# Mutating a nanobody against a ribonuclease P protein

The target was the ribonuclease P protein component from Bdellovibrionales.

Target sequence: MESNAPFVLKRNSEFLELKKQGRRFWPTSWLLLNYRHRPEGSIRFGVTASRKVGSAVVRNKLKRWCREFFRDFAKSDRGYGVEINVIFKPIDRGFYKGLSHDEFLKALNRGIETLRKPVSPGRADPARDVSHAPDNSSGR

Starting nanobody, numbered sequentially along the chain: EVQLVESGGGLVQAGESLRLSCAASGSITSFNRMGWYRQPPGKQREGVAAIFRSGIIAYAESVKGRFAISKANAKNTVYLQMNSLRPEDTAVYYCKVFIGIGEYWGQGTQVTVSS

Backbone model:
């Protein structure tokens, strides 16, 4: 029974297709989201963490945190369809070993909330150009 | 409580077009997601197209460039324009919406594309 459970991307062809067809967004300097929306109401995700990110223990912790996050997200927004690769970029030694769960959740939540908003036409990286927001007020 | 009524299905020749409609019994502005699924003969139901509350639109790869989903809030209706139809598009097409944690399906409309 897996209709609402997130599916984990494992095949190289799935990652390559997502890289080719998807969009990219940096919620922080160390986290890159490569994603596309899907008409199915399911979440498909992958995690990219090279050996430069940290030890196997550190990398497995990050993968577990992602699985827990997407399991919870799938419950909170049923029918939201996305295919997403969560890419951890190398930083200095020890960065990810010292990363708190709260800082991880903050970054990933910011990323997911941005992905749920429409992007401005002609932009490939809306997070880099947050000053490009429209000047018209829709809240009034 | 939300009722969905699909219409516009039928028998057409390959290369022709059909427009499906899904009329909702209430306002569609509150829907989290509105979309179309289809079930080909002997196969599992699959997603075809969706509009999310944010306005983002997603399509299955097999229909990109041929199908277009749209909505008319004033008419509480979701549409699926299907162009350049192929025999493999033959299926029962279902409208589906999400409101909060609730899911609602229409009863389906048959689309048959002959070669």
């Amino acid at each position: 029974m897996e209709s609402n459970a997130p599916f984990v991307l494992k095949r190289n062809s799935e990652f390559l297709e997502l890289k080719k067809q998807g969009r990219r967004f940096w919620p922080t300097s160390w986290l890159l989201l490569n994603y596309r929306h899907r008409p199915e109401g399911s979440i498909r995700f992958g995690v990219t963490a090279s050996r430069k990110v940290g030890s196997a223990v550190v990398r497995n912790k990050l993968k577990r945190w992602c699985r827990e996050f997407f399991r919870d997200f799938a419950k909170s927004d049923r029918g939201y369809g996305v295919e997403i690769n969560v890419i951890f970029k190398p930083i200095d030694r020890g960065f990810y070993k010292g990363l708190s769960h709260d800082e991880f959740l903050k970054a990933l939540n910011r990323g997911i909330e941005t992905l749920r908003k429409p992007v401005s036409p002609g932009r490939a990286d809306p997070a880099r150009d947050v000053s490009h927001a429209p000047d018209n007020s829709s809240g009034r | 409580e939300v009722q969905l009524v699909e219409s516009g299905g039928g028998l057409v020749q390959a290369g022709e077009s059909l427009r499906l409609s899904c009329a909702a019994s209430g306002s569609i502005t509150s829907f989290n997601r509105m979309g179309w699924y289809r079930q080909p003969p002997g196969k599992q139901r699959e997603g075809v197209a969706a509009i999310f509350r944010s306005g983002i639109i997603a399509y299955a790869e097999s229909v990109k460039g041929r199908f277009a989903i749209s909505k008319a809030n004033a008419k509480n209706t979701v549409y699926l324009q299907m162009n350049s139809l192929r025999p493999e598009d033959t299926a029962v097409y279902y409208c589906k919406v999400f409101i909060g944690i609730g899911e609602y399906w229409g009863q389906g409309t048959q689309v048959t594309v002959s070669s």

Every structure and outcome here was computed, and none was confirmed by experiment.

## Isoleucine 56 to serine, phenylalanine 98 to histidine

For predicted binding, changing the nanobody's isoleucine 56 to serine and phenylalanine 98 to histidine was a step backward from the starting design, which remained the baseline. Ile56 in CDR2 had nestled against the target's His37, Arg116, Lys117 and Pro118, while Phe98 in CDR3 lay against its Arg78 and Gly79. The mutant could not be placed reliably, but making both side chains polar plausibly cost hydrophobic packing.

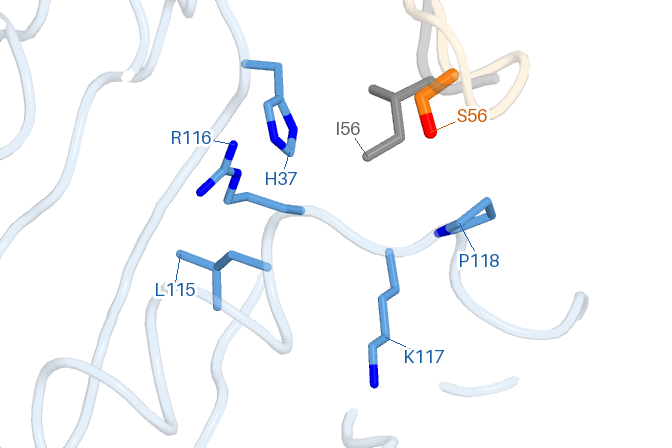
Isoleucine 56 to serine on the baseline pose, with the old side chain gray, the new one orange and target residues, including His37 and Arg116, blue. Here and below, any dashes link polar atoms that lie close in one sampled model; the text follows the consensus of the predictions, so the two can differ.

## Arginine 33 to tyrosine, phenylalanine 52 to serine

Arginine 33 to tyrosine with phenylalanine 52 to serine sharply reduced predicted affinity. Arg33 in CDR1 had hydrogen-bonded to the target backbone at Pro39 and Gly79, and Phe52 in CDR2 had rested on the target's His37, Tyr80 and Gly81. Serine cannot fill the space of an aromatic ring, though without a dependable pose or separate mutants, the blame could not be divided.

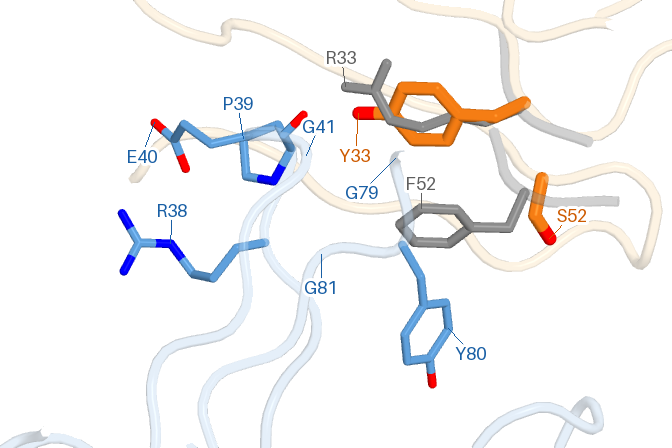
Arginine 33 to tyrosine and phenylalanine 52 to serine on the baseline pose, near target Pro39, Gly79 and Tyr80.

## Phenylalanine 52 to tyrosine, alanine 58 to arginine

For phenylalanine 52 to tyrosine plus alanine 58 to arginine, the prediction was much weaker binding. The binder's small Ala58 had fitted against the target's His37, Arg38 and Pro39. A long, positive side chain might crowd that spot or repel Arg38, but the mutant's pose was uncertain, and the new hydroxyl at 52 could also have mattered.

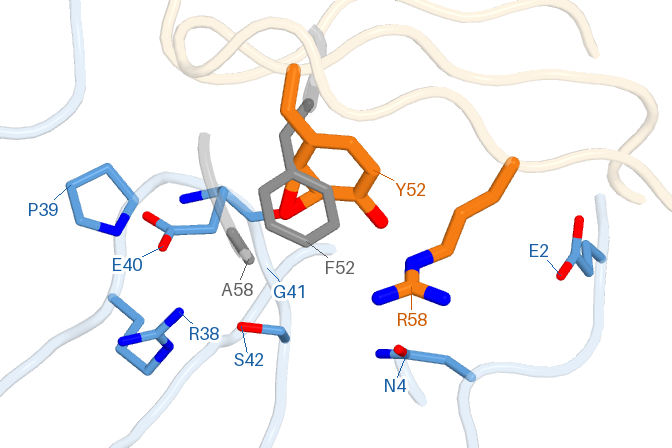
Phenylalanine 52 to tyrosine and alanine 58 to arginine, with target Arg38, Pro39 and Glu40.

## Alanine 58 to leucine, isoleucine 101 to glutamate

According to the model, alanine 58 to leucine with isoleucine 101 to glutamate likely diminished binding a great deal. No convincing pose emerged. Leucine may have been too bulky for alanine's place beside the target's Pro39. The binder's Ile101 had bonded to target Arg78 through its backbone, which glutamate could also do, so that contact offered no clear explanation.

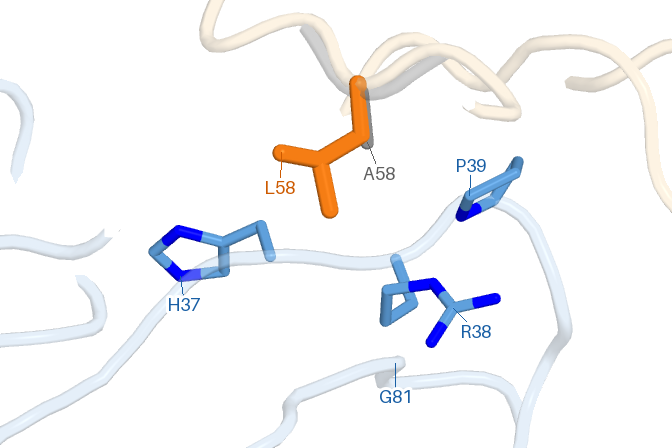
Alanine 58 to leucine on the baseline pose, beside target His37, Arg38 and Pro39.

## Arginine 33 to glutamine, glutamate 103 to tryptophan

After mutation of arginine 33 to glutamine and glutamate 103 to tryptophan, computed binding fell steeply, and the starting design stayed the baseline. The mutant had no trustworthy pose. Glutamine may have been too short to reach the target backbone as Arg33 had, and tryptophan could not reproduce Glu103's salt bridge with target Arg78.

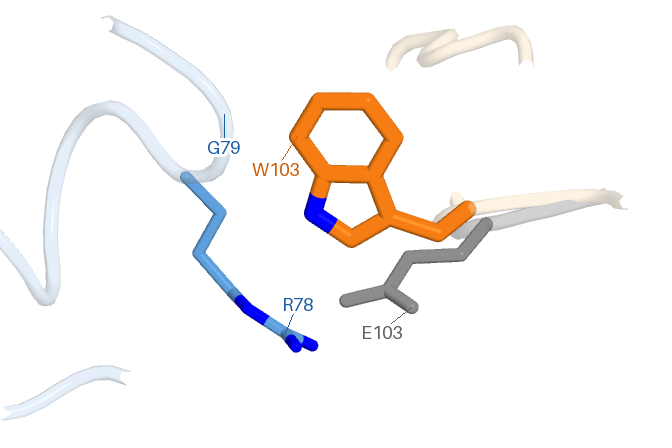
Glutamate 103 to tryptophan on the baseline pose, near target Arg78 and Gly79.

## Serine 54 to tyrosine

Serine 54 to tyrosine made the nanobody a better predicted binder, and this mutant became the baseline. Ser54 in CDR2 had hydrogen-bonded to the backbone of target Arg116 and touched Pro118. In a shifted pose, tyrosine gave up that bond and lay along Arg116, Lys117 and Pro118, where a target helix runs into a loop. Its broad ring probably suited the proline and the hydrocarbon stems of the basic residues.

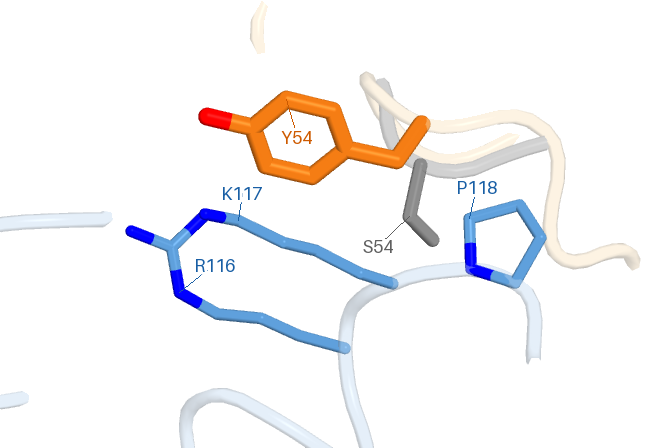
Serine 54 to tyrosine beside target Arg116, Lys117 and Pro118, with the earlier binder overlaid on the new pose.

## Glycine 102 to serine, glutamate 103 to threonine

In terms of modelled binding, glycine 102 to serine with glutamate 103 to threonine improved on the baseline, and both were kept. Position 102 in CDR3 had no consistent target contact before or after. Thr103 gave up the salt bridge to target Arg78 and only grazed Glu2.

The nanobody also shifted. Its Asn32 gained a hydrogen bond to the target backbone at Arg78, and its framework Tyr37 settled against target Pro39, bonding to that backbone as Arg33 let go of it. The benefit may have come from this rearrangement, though neither mutation could be credited alone.

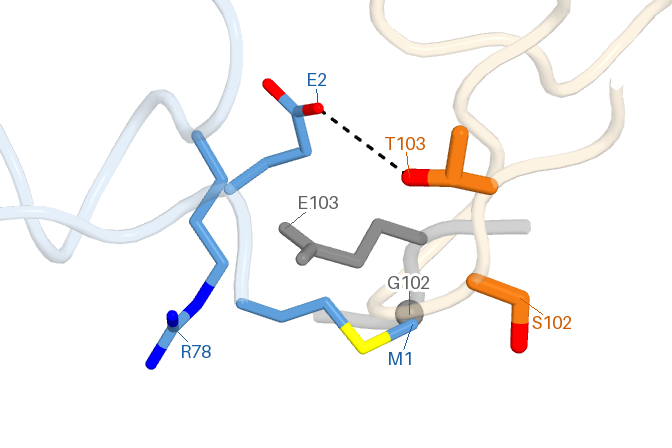
Glycine 102 to serine and glutamate 103 to threonine, with target Met1, Glu2 and Arg78.

## Tyrosine 54 to glutamate

Tyrosine 54 to glutamate greatly lowered the computed affinity. Glutamate formed a salt bridge with target Arg116, but lost the packing against Lys117 and sat near the target's negative Asp77. The pose moved, breaking the binder's Asn32 hydrogen bond and Tyr37's packing against target Pro39. Repulsion and lost packing apparently outweighed the new charge pair.

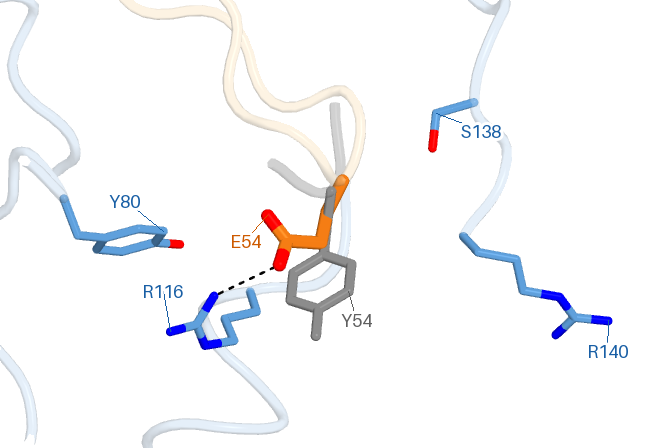
Tyrosine 54 to glutamate with target Tyr80 and Arg116, the earlier binder overlaid on the new pose.

## Phenylalanine 52 to tyrosine, tyrosine 54 to glutamate

Pairing phenylalanine 52 to tyrosine with tyrosine 54 to glutamate gave a prediction of far weaker binding than the baseline. Tyr52 stayed against target Tyr80 and bonded to the backbone of Gly81, but left His37. Glu54 merely brushed the target's Arg116 and Pro118. Since glutamate had already done badly alone, this shifted complex said little about Tyr52 itself.

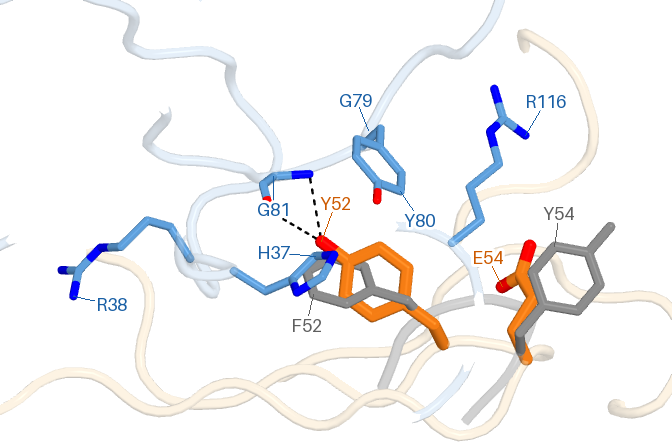
Phenylalanine 52 to tyrosine and tyrosine 54 to glutamate in the new pose, with target His37, Tyr80, Gly81 and Arg116.

## Phenylalanine 52 to tyrosine, isoleucine 56 to valine

The model suggested that phenylalanine 52 to tyrosine with isoleucine 56 to valine severely diminished binding. Val56 kept all of isoleucine's target neighbours. Tyr52 bonded to the target backbone at Arg38 and Gly81 but again left His37, and the shifted binder lost its Asn32 bond and Tyr37 packing. Satisfying the added hydroxyl may have pulled the interface out of register.

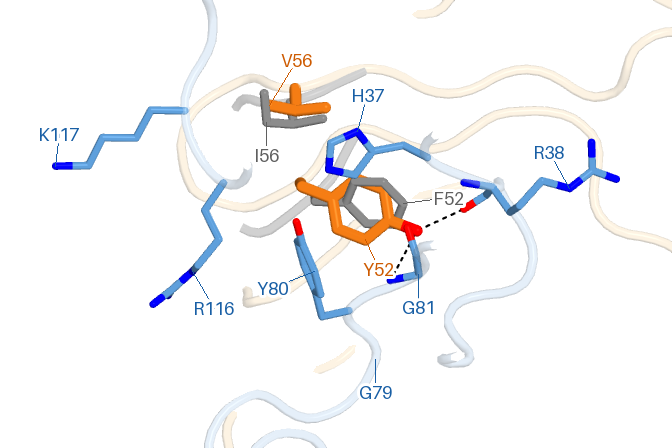
Phenylalanine 52 to tyrosine and isoleucine 56 to valine among target His37, Arg38, Gly81 and Arg116.

## Asparagine 32 to isoleucine, threonine 103 to valine

With asparagine 32 to isoleucine and threonine 103 to valine, predicted binding dropped sharply. Isoleucine's side chain could not replace Asn32's hydrogen bond to the backbone of target Arg78, and both new residues only skimmed that arginine. As the pose changed, the binder's Tyr37 lost its hold on target Pro39. The missing hydrogen bonds were a plausible cause, though neither mutation was tested alone.

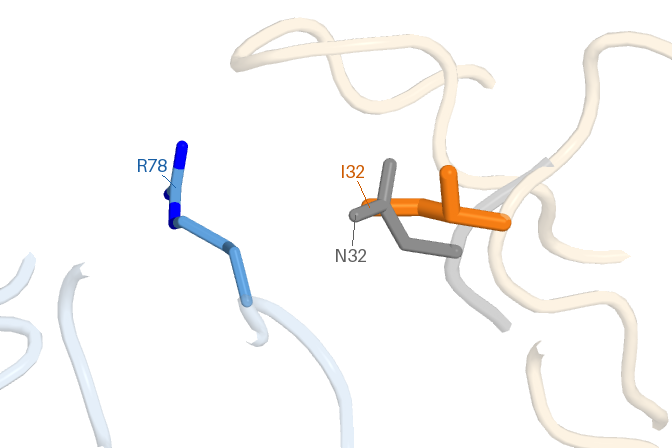
Asparagine 32 to isoleucine near target Arg78, with the earlier binder overlaid on the new pose.

## Isoleucine 56 to valine, isoleucine 101 to asparagine

Isoleucine 56 to valine with isoleucine 101 to asparagine gave a binder expected to outperform the baseline, and both mutations were carried forward. Val56 still met the target's His37, Arg116, Lys117 and Pro118. Ile101 had by now been making only glancing contact with target Met1, whereas Asn101 hydrogen-bonded to Arg78. That bond was the likelier source of the gain, although it was not isolated. Valine's presence here also cast suspicion on Tyr52 in their earlier pairing.

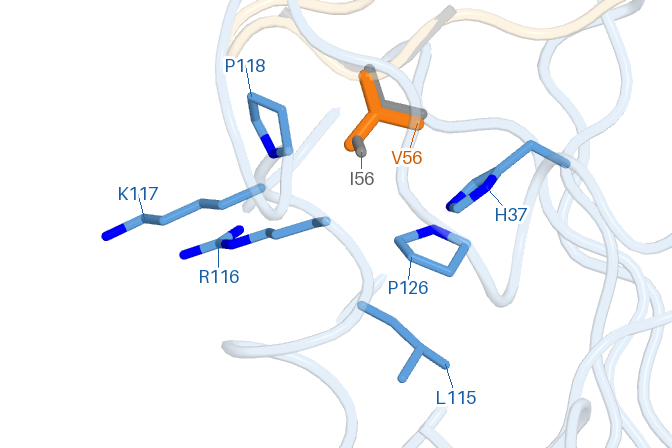
Isoleucine 56 to valine beside target His37, Arg116, Lys117 and Pro118.

## Phenylalanine 52 to leucine

Phenylalanine 52 to leucine was a large step backward in predicted binding. Leucine reached the target's His37 and Gly81 but no longer Gly79 or Tyr80. The binder moved, and its Arg53 gained contacts, including a salt bridge to target Asp77, while its Asn32, Arg33 and Tyr37 lost hydrogen bonds to the target backbone. The site seemed to need a flat ring as well as hydrophobicity.

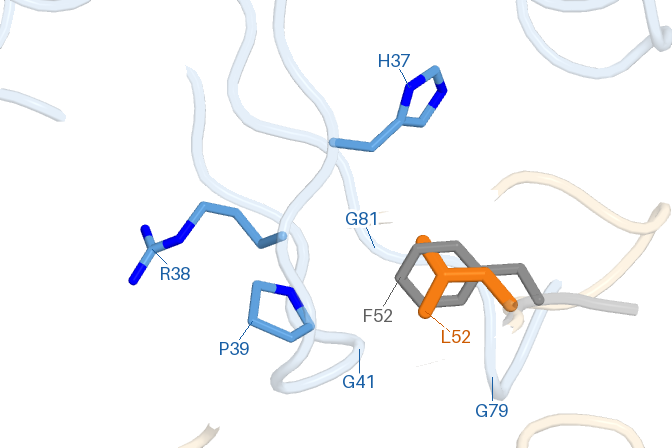
Phenylalanine 52 to leucine in the new pose, with target His37, Gly79 and Gly81.

## Arginine 33 to tyrosine

On its own, arginine 33 to tyrosine reduced the modelled affinity. Arg33 had formed a salt bridge with target Glu2 and a hydrogen bond to the backbone of Gly79. Tyrosine instead spread over the target's Pro39, Glu40, Gly41 and Gly79 and bonded to the Pro39 backbone. The shifted binder lost Tyr37's grip on that proline and the Asn32 bond, so the extra packing apparently did not repay what was given up.

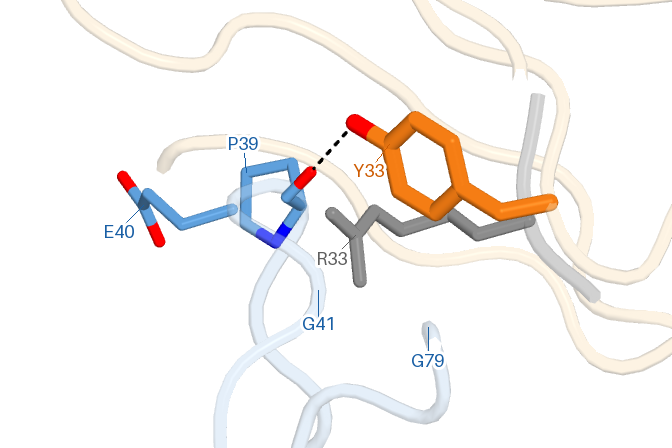
Arginine 33 to tyrosine in the new pose, with target Pro39, Glu40, Gly41 and Gly79.

## Glycine 55 to tyrosine

For glycine 55 to tyrosine, the computed verdict was greatly weakened binding, and the baseline stood. Gly55 in CDR2 had scarcely reached target Pro118, and the mutant could not be positioned with confidence, so contacts did not explain the loss. Glycine may have allowed a loop shape that tyrosine could not adopt.

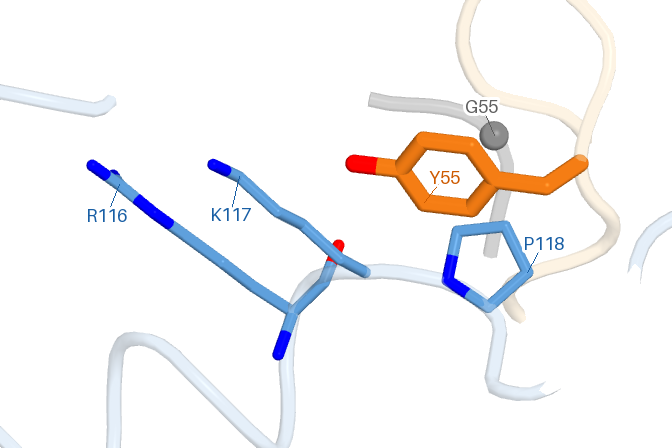
Glycine 55 to tyrosine on the baseline pose, near target Arg116, Lys117 and Pro118.

## The final design and what the target wanted

The best design combined serine 54 to tyrosine, isoleucine 56 to valine, isoleucine 101 to asparagine, glycine 102 to serine and glutamate 103 to threonine. It had a confidently modelled interface and far better predicted binding than the start.

Final nanobody: EVQLVESGGGLVQAGESLRLSCAASGSITSFNRMGWYRQPPGKQREGVAAIFRYGVIAYAESVKGRFAISKANAKNTVYLQMNSLRPEDTAVYYCKVFIGNSTYWGQGTQVTVSS

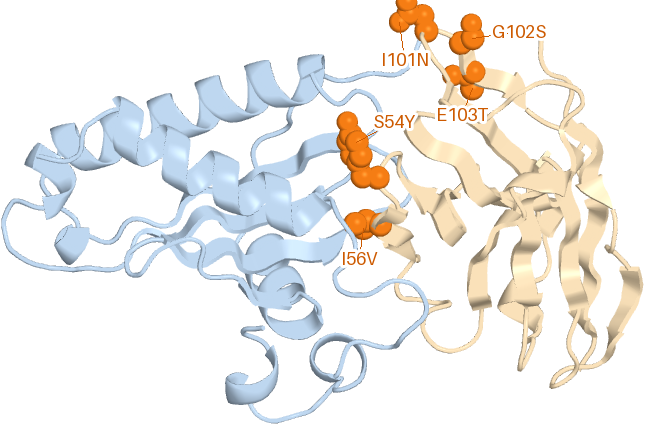
The final complex, with the target pale blue, the binder pale orange and the mutated side chains as orange spheres.

The predictions favored a closely fitted, largely hydrophobic CDR2: phenylalanine at 52 against the target's His37 and Gly79 to Gly81, tyrosine at 54 against Arg116, valine or isoleucine at 56, and probably a small residue at 58 beside Pro39. In CDR3, Phe98 added a ring against target Arg78 and Gly79.

Around that core, they favored polar side chains that reached the target's loops, often at the backbone. The binder's Asn32 and Asn101 held target Arg78, its Arg33 engaged Glu2 and Gly79, and its Tyr37 held Pro39. Salt bridges from binder Glu61 to target Arg36 and binder Lys96 to target Glu2 were present but never probed.

The predictions argued against leucine and probably tyrosine at binder position 52, glutamate at 54, and tyrosine at 33 or 55. They also disfavored gaining a salt bridge or hydrogen bond at the cost of moving Asn32 and Tyr37 off their target partners.